# Reviewing a minibinder against a bacterial molybdenum cofactor carrier

The starting design is an 84-residue minibinder that lays a beta sheet and its loops across two helices of a bacterial molybdenum cofactor carrier. Every structure and outcome here comes from a model's prediction, and no binding was measured.

Target sequence: MIEILISGGQAGADRAALDVAIRHGFPHWGWCPAGRKAEDGPIGGQYHLTETPSAKYFQRTEWNVRDADGTVVFTFGDRATGGSLRTIAFARKHGKPCLHISREHCYQPALDLQQFVELHNIKRLNVAGSRESKNPGIHLWVMGVIEDAFFWSENHPYTLGGPGEG

Starting design: NDNFNDVEFEKAAEYKSKENEILVLVLKDGYASLHVNDEDYAVKITDEGIKVDGKIYKSIEDAAKEYGDGVEIALKMAEAMIAQ

Here is the predicted structure of the unmutated complex.
């Protein structure tokens, strides 16, 4: 089972992972660009992130992939583009497991994420994906997927067991 | 199960200088993804020209007039990688 949620803190998929962690008192961390750069302004202090020497997204993206056990990439479309494609390229470069979850394509995203984590014995999970500006609504969707995959019993206290529908 | 979440690119190359961090990914059918500093560009290189952001340029030099030196380097990388 995962022990920490990692992300770069960007608005969208990255931020969703950190917000879920904070909501449930779960460990979180990650590399962020120098100056805590994100598209919606500097990343807030509540997010426990370490700045890379570079202010560019490249270094923190690669270092989060490198320093995790595996990476999940969330997009709405069935193809990763932009920064999400860069994340996948870094996972391949570093020989790290990588799962792409597309809302358009994936039937059971929370189940797929659980199975990915179990298959690869992932404890340090890096979460990446589209920026909110590119896919409006992705933050909320990714929060729901992560909650259903790893915090389902906390959202459904009267039931114990498997993930909800994502 | 990863079978419907796979992402394919055929080739990748990096270039770093003091001014530029560049990653070029070559996809199928002359498509490439250019990652230049904090900007990303979806491009297609064809016999008719180079498509960037929906506009066709006759040459890399013509596209570089609009997008600058980092994109010029990335386009030259993509062209060479596709031609292999």
């Amino acid at each position: 089972m995962i022990e920490i949620l990692i992300s770069g803190g960007q608005a969208g998929a990255d931020r969703a992972a950190l917000d879920v962690a904070i909501r449930h008192g779960f460990p979180h961390w990650g590399w962020c660009p120098a100056g805590r750069k994100a598209e919606d302004g500097p990343i807030g202090g509540q997010y426990h992130l370490t700045e890379t020497p570079s202010a560019k997204y490249f270094q923190r993206t690669e270092w989060n992939v490198r320093d995790a056990d595996g990476t999940v990439v969330f997009t709405f479309g069935d193809r990763a583009t932009g920064g999400s494609l860069r994340t996948i390229a870094f996972a391949r470069k570093h020989g790290k497991p990588c799962l792409h979850i597309s809302r358009e394509h994936c039937y059971q995203p929370a189940l797929d994420l659980q199975q990915f984590v179990e298959l690869h014995n992932i404890k340090r999970l890096n979460v990446a994906g589209s920026r909110e500006s590119k896919n409006p609504g992705i933050h909320l969707w990714v929060m729901g997927v992560i909650e259903d995959a790893f915090f389902w019993s906390e959202n459904h206290p009267y039931t114990l067991g498997g993930p909800g529908e994502g | 199960n990863d079978n419907f979440n796979d992402v394919e690119f055929e080739k990748a190359a990096e270039y770093k200088s003091k001014e530029n961090e560049i990653l070029v990914l070559v996809l199928k059918d002359g498509y490439a993804s250019l990652h230049v500093n904090d900007e990303d560009y979806a491009v297609k290189i064809t016999d008719e020209g180079i498509k960037v952001d929906g506009k066709i340029y006759k040459s890399i030099e013509d596209a570089a007039k609009e997008y600058g030196d980092g994109v010029e380097i990335a386009l030259k990388m993509a062209e060479a990688m596709i031609a292999q």

The binder's Leu23, Leu25 and His35 cover the target's Phe58, Leu85, Arg86 and Ala89. On one flank, binder residues Glu21, Asn37 and Asp38 gather around target Lys56. On the other, the binder's N-terminal loop runs past target Ile88 and Arg92.

## Trial 1: Glu21 to Asp

Binder Glu21, on the second strand, rests against target Lys56 and Phe58. The predicted effect of shortening it is positive, and Asp21 is carried forward. It keeps both contacts and adds a salt bridge to Lys56, probably because the shorter side chain places its carboxylate better.

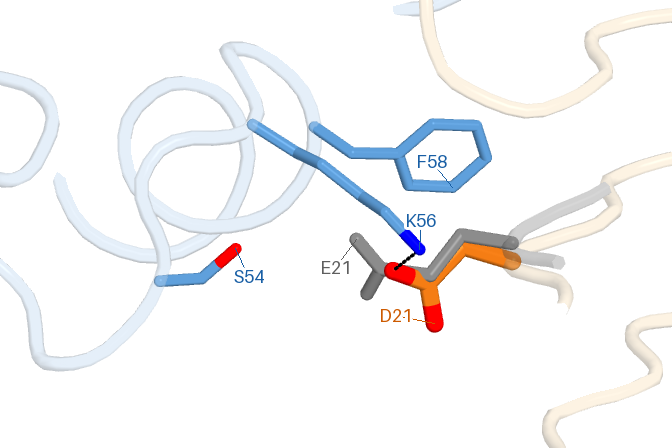
Binder Glu21 to Asp near target Ser54, Lys56 and Phe58, with the old side chain gray, the new one orange and target residues blue. The close-ups each come from a single predicted structure, whose polar contacts are dashed; only those that persist from model to model count as bonds in the text.

## Trial 2: Asn37 to Lys

The binder's loop residue Asn37 hydrogen-bonds to target Lys56. The replacement is computed to be strongly unfavorable and is dropped. The model cannot place this variant reliably, plausibly because two lysines now repel each other.

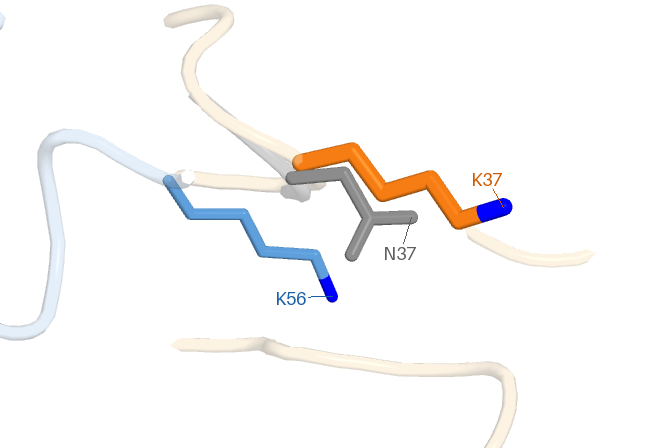
Binder Asn37 to Lys, overlaid on the earlier pose beside target Lys56.

## Trial 3: Asp40 to Gly

On the binder's fourth strand, Asp40 touches target Gly82, hydrogen-bonds to the Gly83 backbone and pairs with Arg86. Glycine underperforms in silico and is not kept. It makes no lasting contact, and binder Asp38 loses its salt bridge to target Lys37. Removing the side chain may both vacate this patch and loosen the strand.

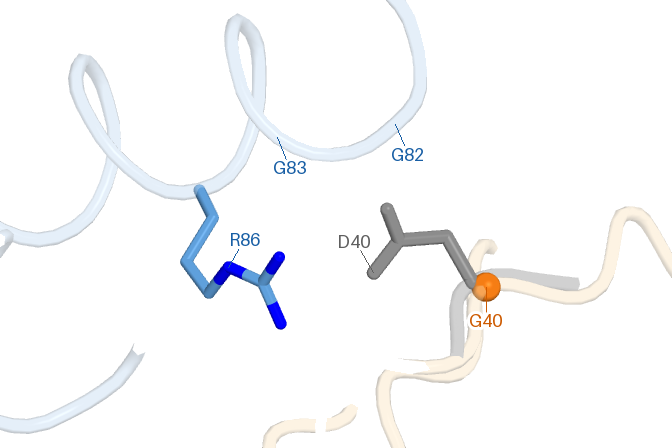
Binder Asp40 to Gly near target Gly82, Gly83 and Arg86.

## Trial 4: Asn37 to Asp

Here the binder amide that hydrogen-bonds to target Lys56 becomes an acid. The predicted effect is neutral, so Asn37 stays. A salt bridge replaces the hydrogen bond, perhaps adding little because binder Asp21 already pairs with that lysine.

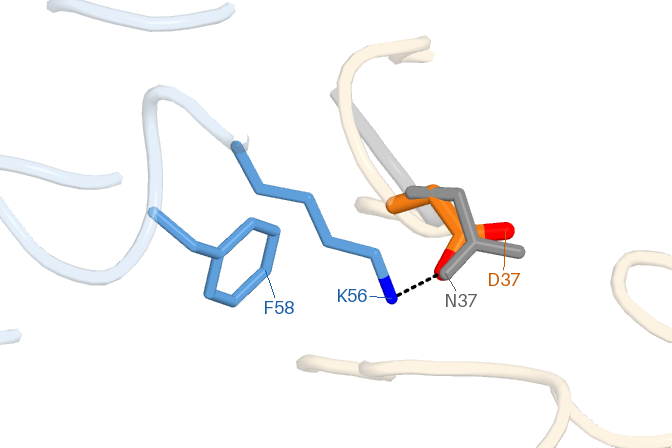
Binder Asn37 to Asp near target Lys56 and Phe58.

## Trial 5: Asp38 to Leu and Asp40 to Gln

Binder Asp38 pairs with target Lys37, touches Lys56 and Tyr57, and hydrogen-bonds to the backbone of Tyr57 and Phe58. Binder Asp40 engages target Gly82, Gly83 and Arg86. The predicted effect is strongly negative, and neither replacement survives. No dependable binding arrangement emerges. Losing two acids from a positively charged surface is a likely cause, though their shares cannot be separated.

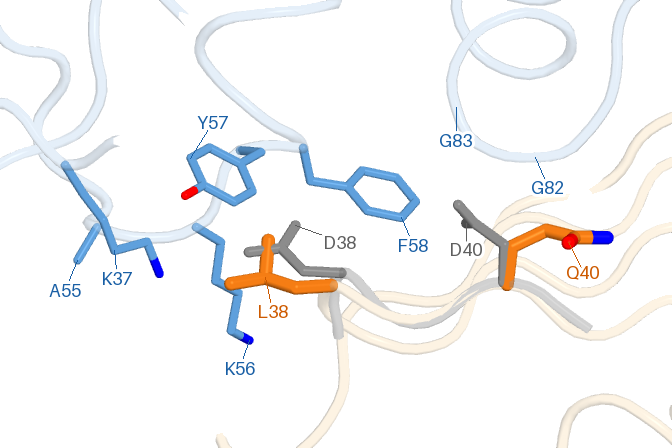
Binder Asp38 to Leu and Asp40 to Gln, overlaid on the earlier pose near target Lys37, Lys56, Tyr57, Phe58, Gly82 and Gly83.

## Trial 6: Asp40 to Glu

This replacement lengthens the binder acid that meets target Gly82, Gly83 and Arg86. It performs about equally in silico, and Asp40 remains. Glu40 touches Gly82 and hydrogen-bonds to its backbone, while binder His35 gains a hydrogen bond to target Arg86. These may offset the lost salt bridges to target Arg86 and, from binder Asp38, to target Lys37.

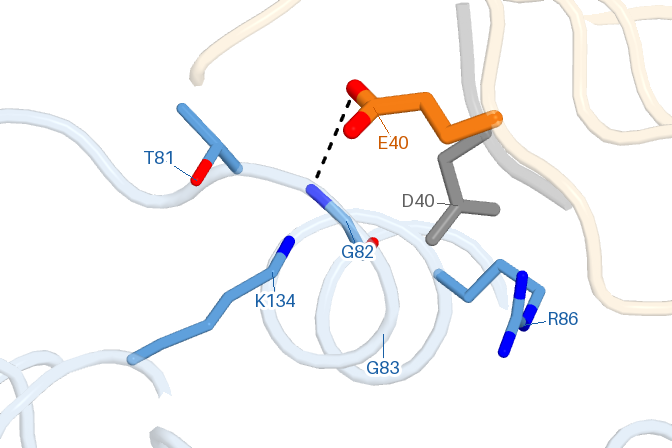
Binder Asp40 to Glu near target Thr81, Gly82, Gly83, Arg86 and Lys134.

## Trial 7: Phe4 to Tyr and Asp38 to Glu

In the best design so far, binder Phe4 lies against target Leu99 and His100, while binder Asp38 holds target Lys37 and the Lys56 to Phe58 stretch. The pair is computed to be highly unfavorable and is discarded.

Tyr4 finds no stable partner. Glu38 keeps the salt bridge and the Tyr57 contact but loses the backbone hydrogen bonds. Binder His35 gains a bond to target Arg86, but binder Asp21 and Asp40 each lose a contact. The longer acid may fit poorly, although Tyr4 could equally be responsible.

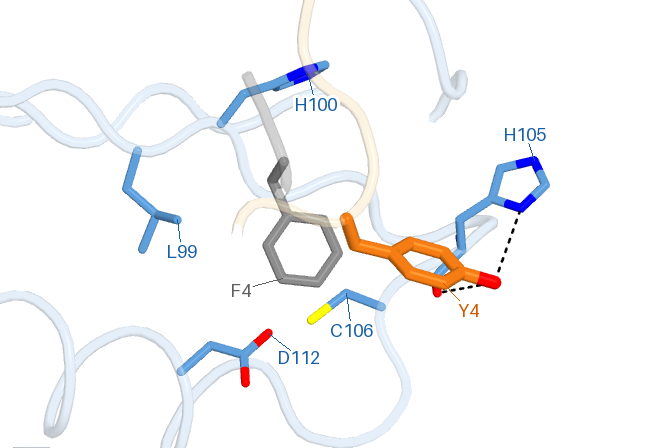
Binder Phe4 to Tyr near target Leu99, His100, His105, Cys106 and Asp112.

## Trial 8: Glu19 to Leu and Asp21 to Asn

Binder Glu19 only grazes target Lys56 from a loop, whereas binder Asp21 forms a salt bridge with it and touches Phe58. The variant underperforms badly in silico and is set aside. Leu19 remains peripheral, and Asn21 retains only Phe58. The lost charge pairing is a plausible cause, but neither replacement is tested alone.

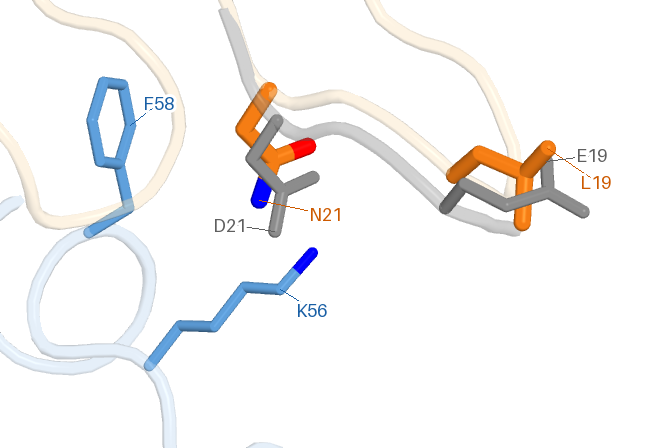
Binder Glu19 to Leu and Asp21 to Asn near target Lys56 and Phe58.

## Trial 9: Phe9 to Asp

The binder's loop residue Phe9 leans on target Ala89 and Arg92, and its backbone hydrogen-bonds to that arginine. The predicted effect is sharply negative, so Phe9 stays. The variant's position on the target becomes uncertain. Even beside an arginine, a small acid apparently cannot replace the ring's nonpolar surface.

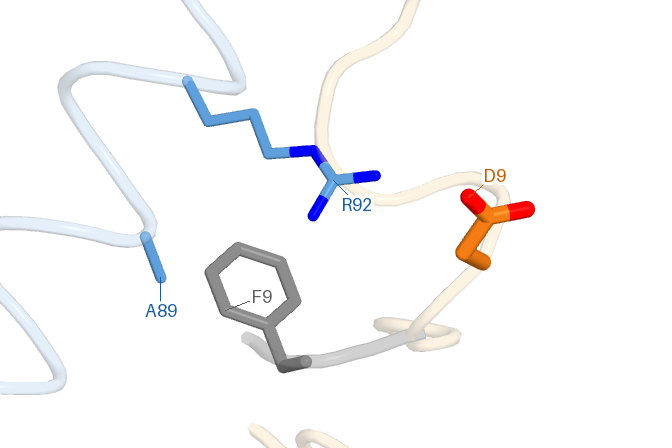
Binder Phe9 to Asp, overlaid on the earlier pose near target Ala89 and Arg92.

## Trial 10: Leu23 to Lys

From the binder's second strand, Leu23 fits against target Phe58 and Arg86. Lysine is computed to be very unfavorable and is rejected. No convincing complex forms in the model, probably because a positive charge would be buried next to Arg86.

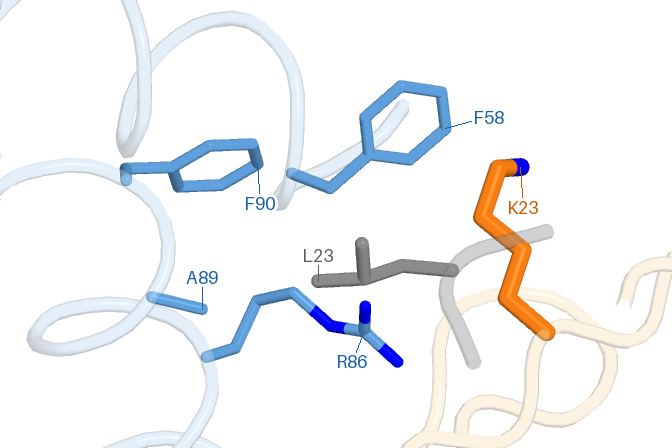
Binder Leu23 to Lys near target Phe58, Arg86, Ala89 and Phe90.

## Trial 11: Ser33 to Glu

Ser33, on the binder's third strand, just brushes target Leu85. Glutamate outperforms it in silico by a wide margin and joins the best design so far.

Glu33 lies along target Thr81 and Leu85 and hydrogen-bonds to the Gly82 backbone. Binder Phe9 adds contacts with target Leu85 and Ile88, and binder His35 bonds to target Arg86, although binder Asp40 lets go of Gly83 and Arg86. The long side chain seems to fill unused space while reaching a polar partner.

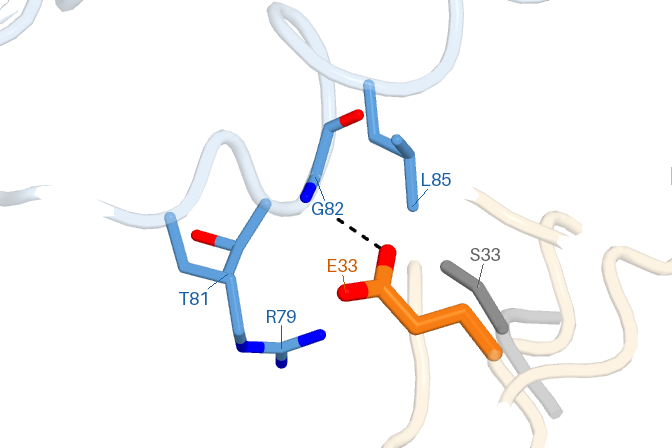
Binder Ser33 to Glu near target Arg79, Thr81, Gly82 and Leu85.

## Trial 12: Glu39 to Asp

Glu39, on the binder's fourth strand, has no consistent contact with the target. Shortening it is computed to make essentially no difference, and the replacement is not adopted here. Asp39 is similarly unengaged and carries the same charge, which may explain the tie.

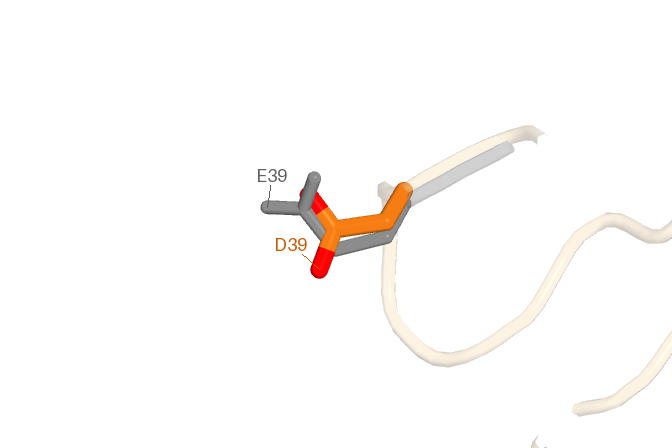
Binder Glu39 to Asp, with no target residue close enough to draw.

## Trial 13: Glu14 to Gly and Leu27 to Asp

On the binder's first strand, Glu14 pairs with target Lys93 but also sits near the like-charged Glu62. Binder Leu27, on the second strand, skims target Arg79 and Leu85. Together the replacements have a large negative predicted effect and are abandoned. Neither new residue holds the target, and the binder docks differently. The lost salt bridge or a disturbed sheet could be responsible, and neither replacement can be singled out.

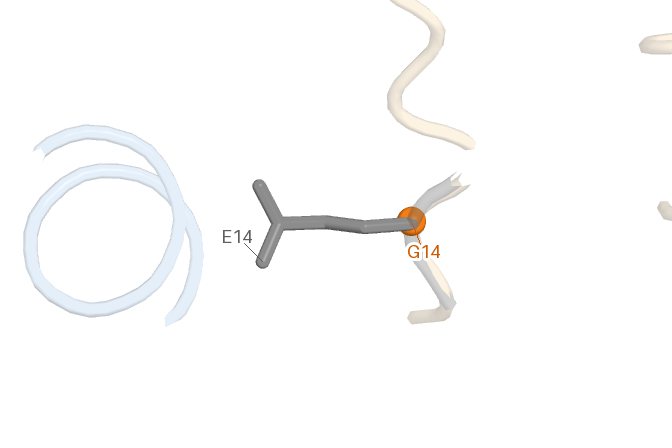
Binder Glu14 to Gly, with the old binder overlaid on the new pose and no target residue close enough to draw.

## Trial 14: Leu23 to Ile

This trial moves the branch point of the binder side chain that contacts target Phe58 and Arg86. The result is computed to be unfavorable, and Leu23 is retained. Ile23 keeps both contacts and adds target Phe90, but binder Phe9 loses its backbone hydrogen bond to target Arg92. The altered shape may shift how the binder sits.

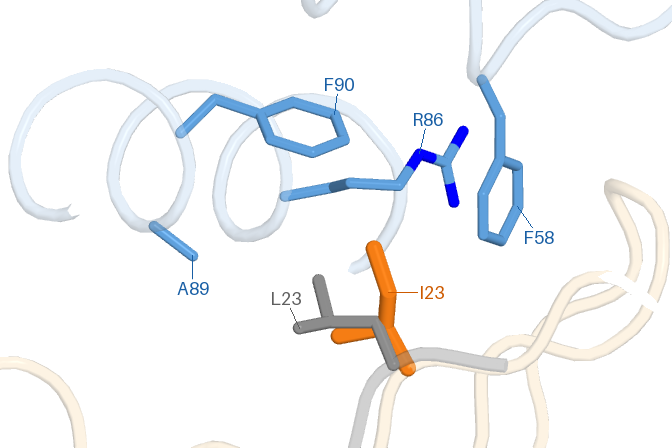
Binder Leu23 to Ile near target Phe58, Arg86, Ala89 and Phe90.

## Trial 15: Lys16 to Tyr and Glu39 to Asp

Binder Lys16, on the first strand, makes only glancing contact with target Glu62, and binder Glu39 has no regular partner. The combination outperforms the best design so far in silico, and both replacements are kept.

Tyr16 settles against target Phe58. The backbone of binder Glu19 gains a hydrogen bond to target Lys56, while binder Asp38 loses one to Phe58. Since Asp39 remains unengaged and was neutral alone, the new aromatic packing probably accounts for the gain.

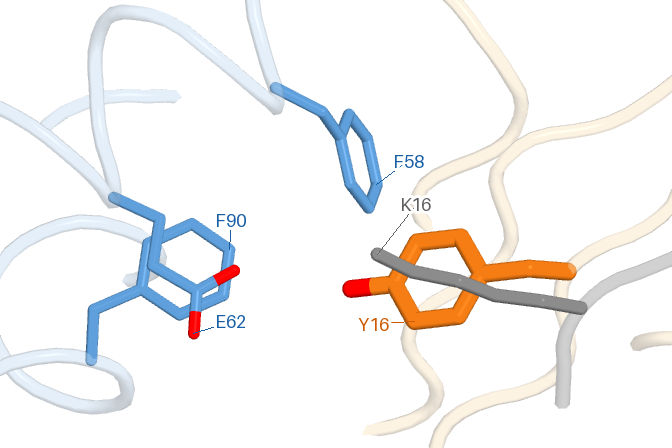
Binder Lys16 to Tyr near target Phe58, Glu62 and Phe90.

## Trial 16: Glu33 to Asp

Binder Glu33 now forms a salt bridge with target Arg79, alongside its contacts with Thr81, Gly82 and Leu85. Aspartate underperforms severely in silico, so Glu33 stays. Only the Leu85 contact remains, suggesting that the charge helps only when it can reach its partners.

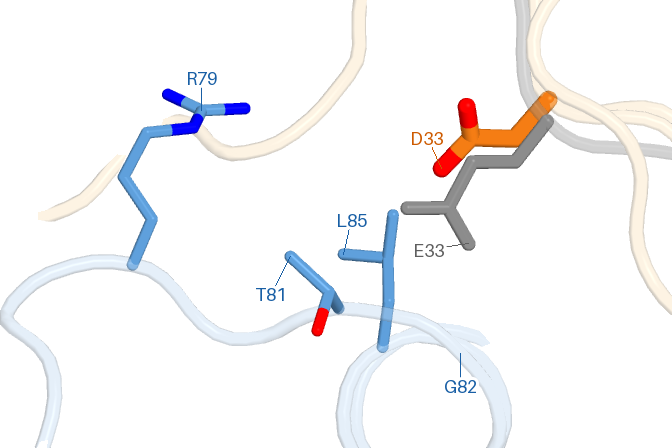
Binder Glu33 to Asp near target Arg79, Thr81, Gly82 and Leu85.

## Trial 17: Glu14 to Phe

Binder Glu14 still pairs with target Lys93 while lying close to Glu62. The predicted effect of phenylalanine is negative, and it is not kept. The ring touches target Ala89, Phe90 and Lys93, but the salt bridge disappears. Binder Asp21 also loses its salt bridge, and binder Leu25 and Glu33 lose packing against target Ala89 and Leu85, respectively. The added bulk may unsettle the wider interface.

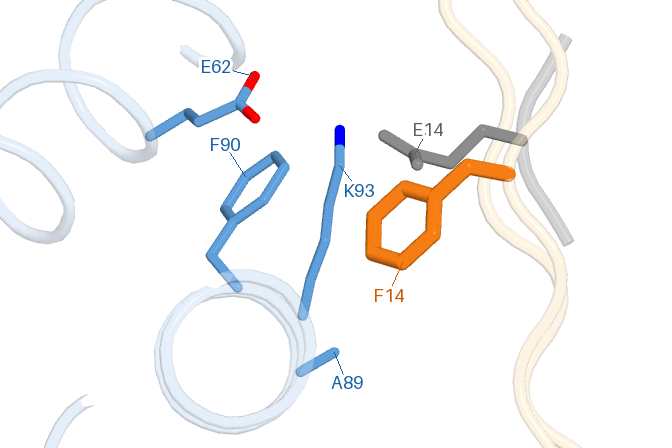
Binder Glu14 to Phe near target Glu62, Ala89, Phe90 and Lys93.

## The overall best design

The best design comes from trial 15 and combines Lys16 to Tyr, Glu21 to Asp, Ser33 to Glu and Glu39 to Asp. It far outperforms the start in silico, and its interface is predicted with confidence.

Final design: NDNFNDVEFEKAAEYYSKENDILVLVLKDGYAELHVNDDDYAVKITDEGIKVDGKIYKSIEDAAKEYGDGVEIALKMAEAMIAQ

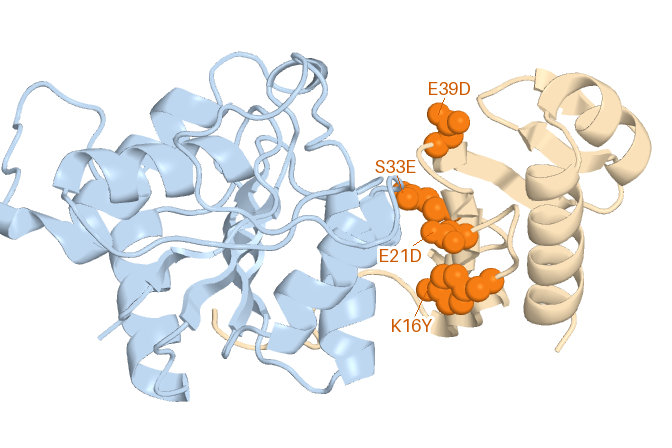
The final complex, with the target pale blue, the binder pale orange and side chains that differ from the start as orange spheres.

## What this target wants from a binder

The predictions favor a nonpolar center bordered by acids of the right length. In the center, binder Leu23 covers target Phe58 and Arg86, preferred over both isoleucine and lysine, and binder Tyr16 adds a ring against Phe58. Binder Phe9 supplies nonpolar surface at target Ala89 and Arg92. Binder Leu25 and His35 complete the patch, though neither was varied.

Around the border, the predictions favor a short aspartate at binder position 21 for target Lys56, and a long glutamate at position 33 for target Arg79 and the Gly82 backbone. Binder Glu14 is worth keeping for target Lys93. So is binder Asp38 for target Lys37 and the Tyr57 backbone, although it was only changed in pairs. Binder position 37 accepts Asn or Asp, and positions 39 and 40 accept either acid.

The models argue against a lysine facing target Lys56 or Arg86, a charge in place of binder Phe9 or Leu23, glycine at binder position 40, and extra packing that costs established polar contacts.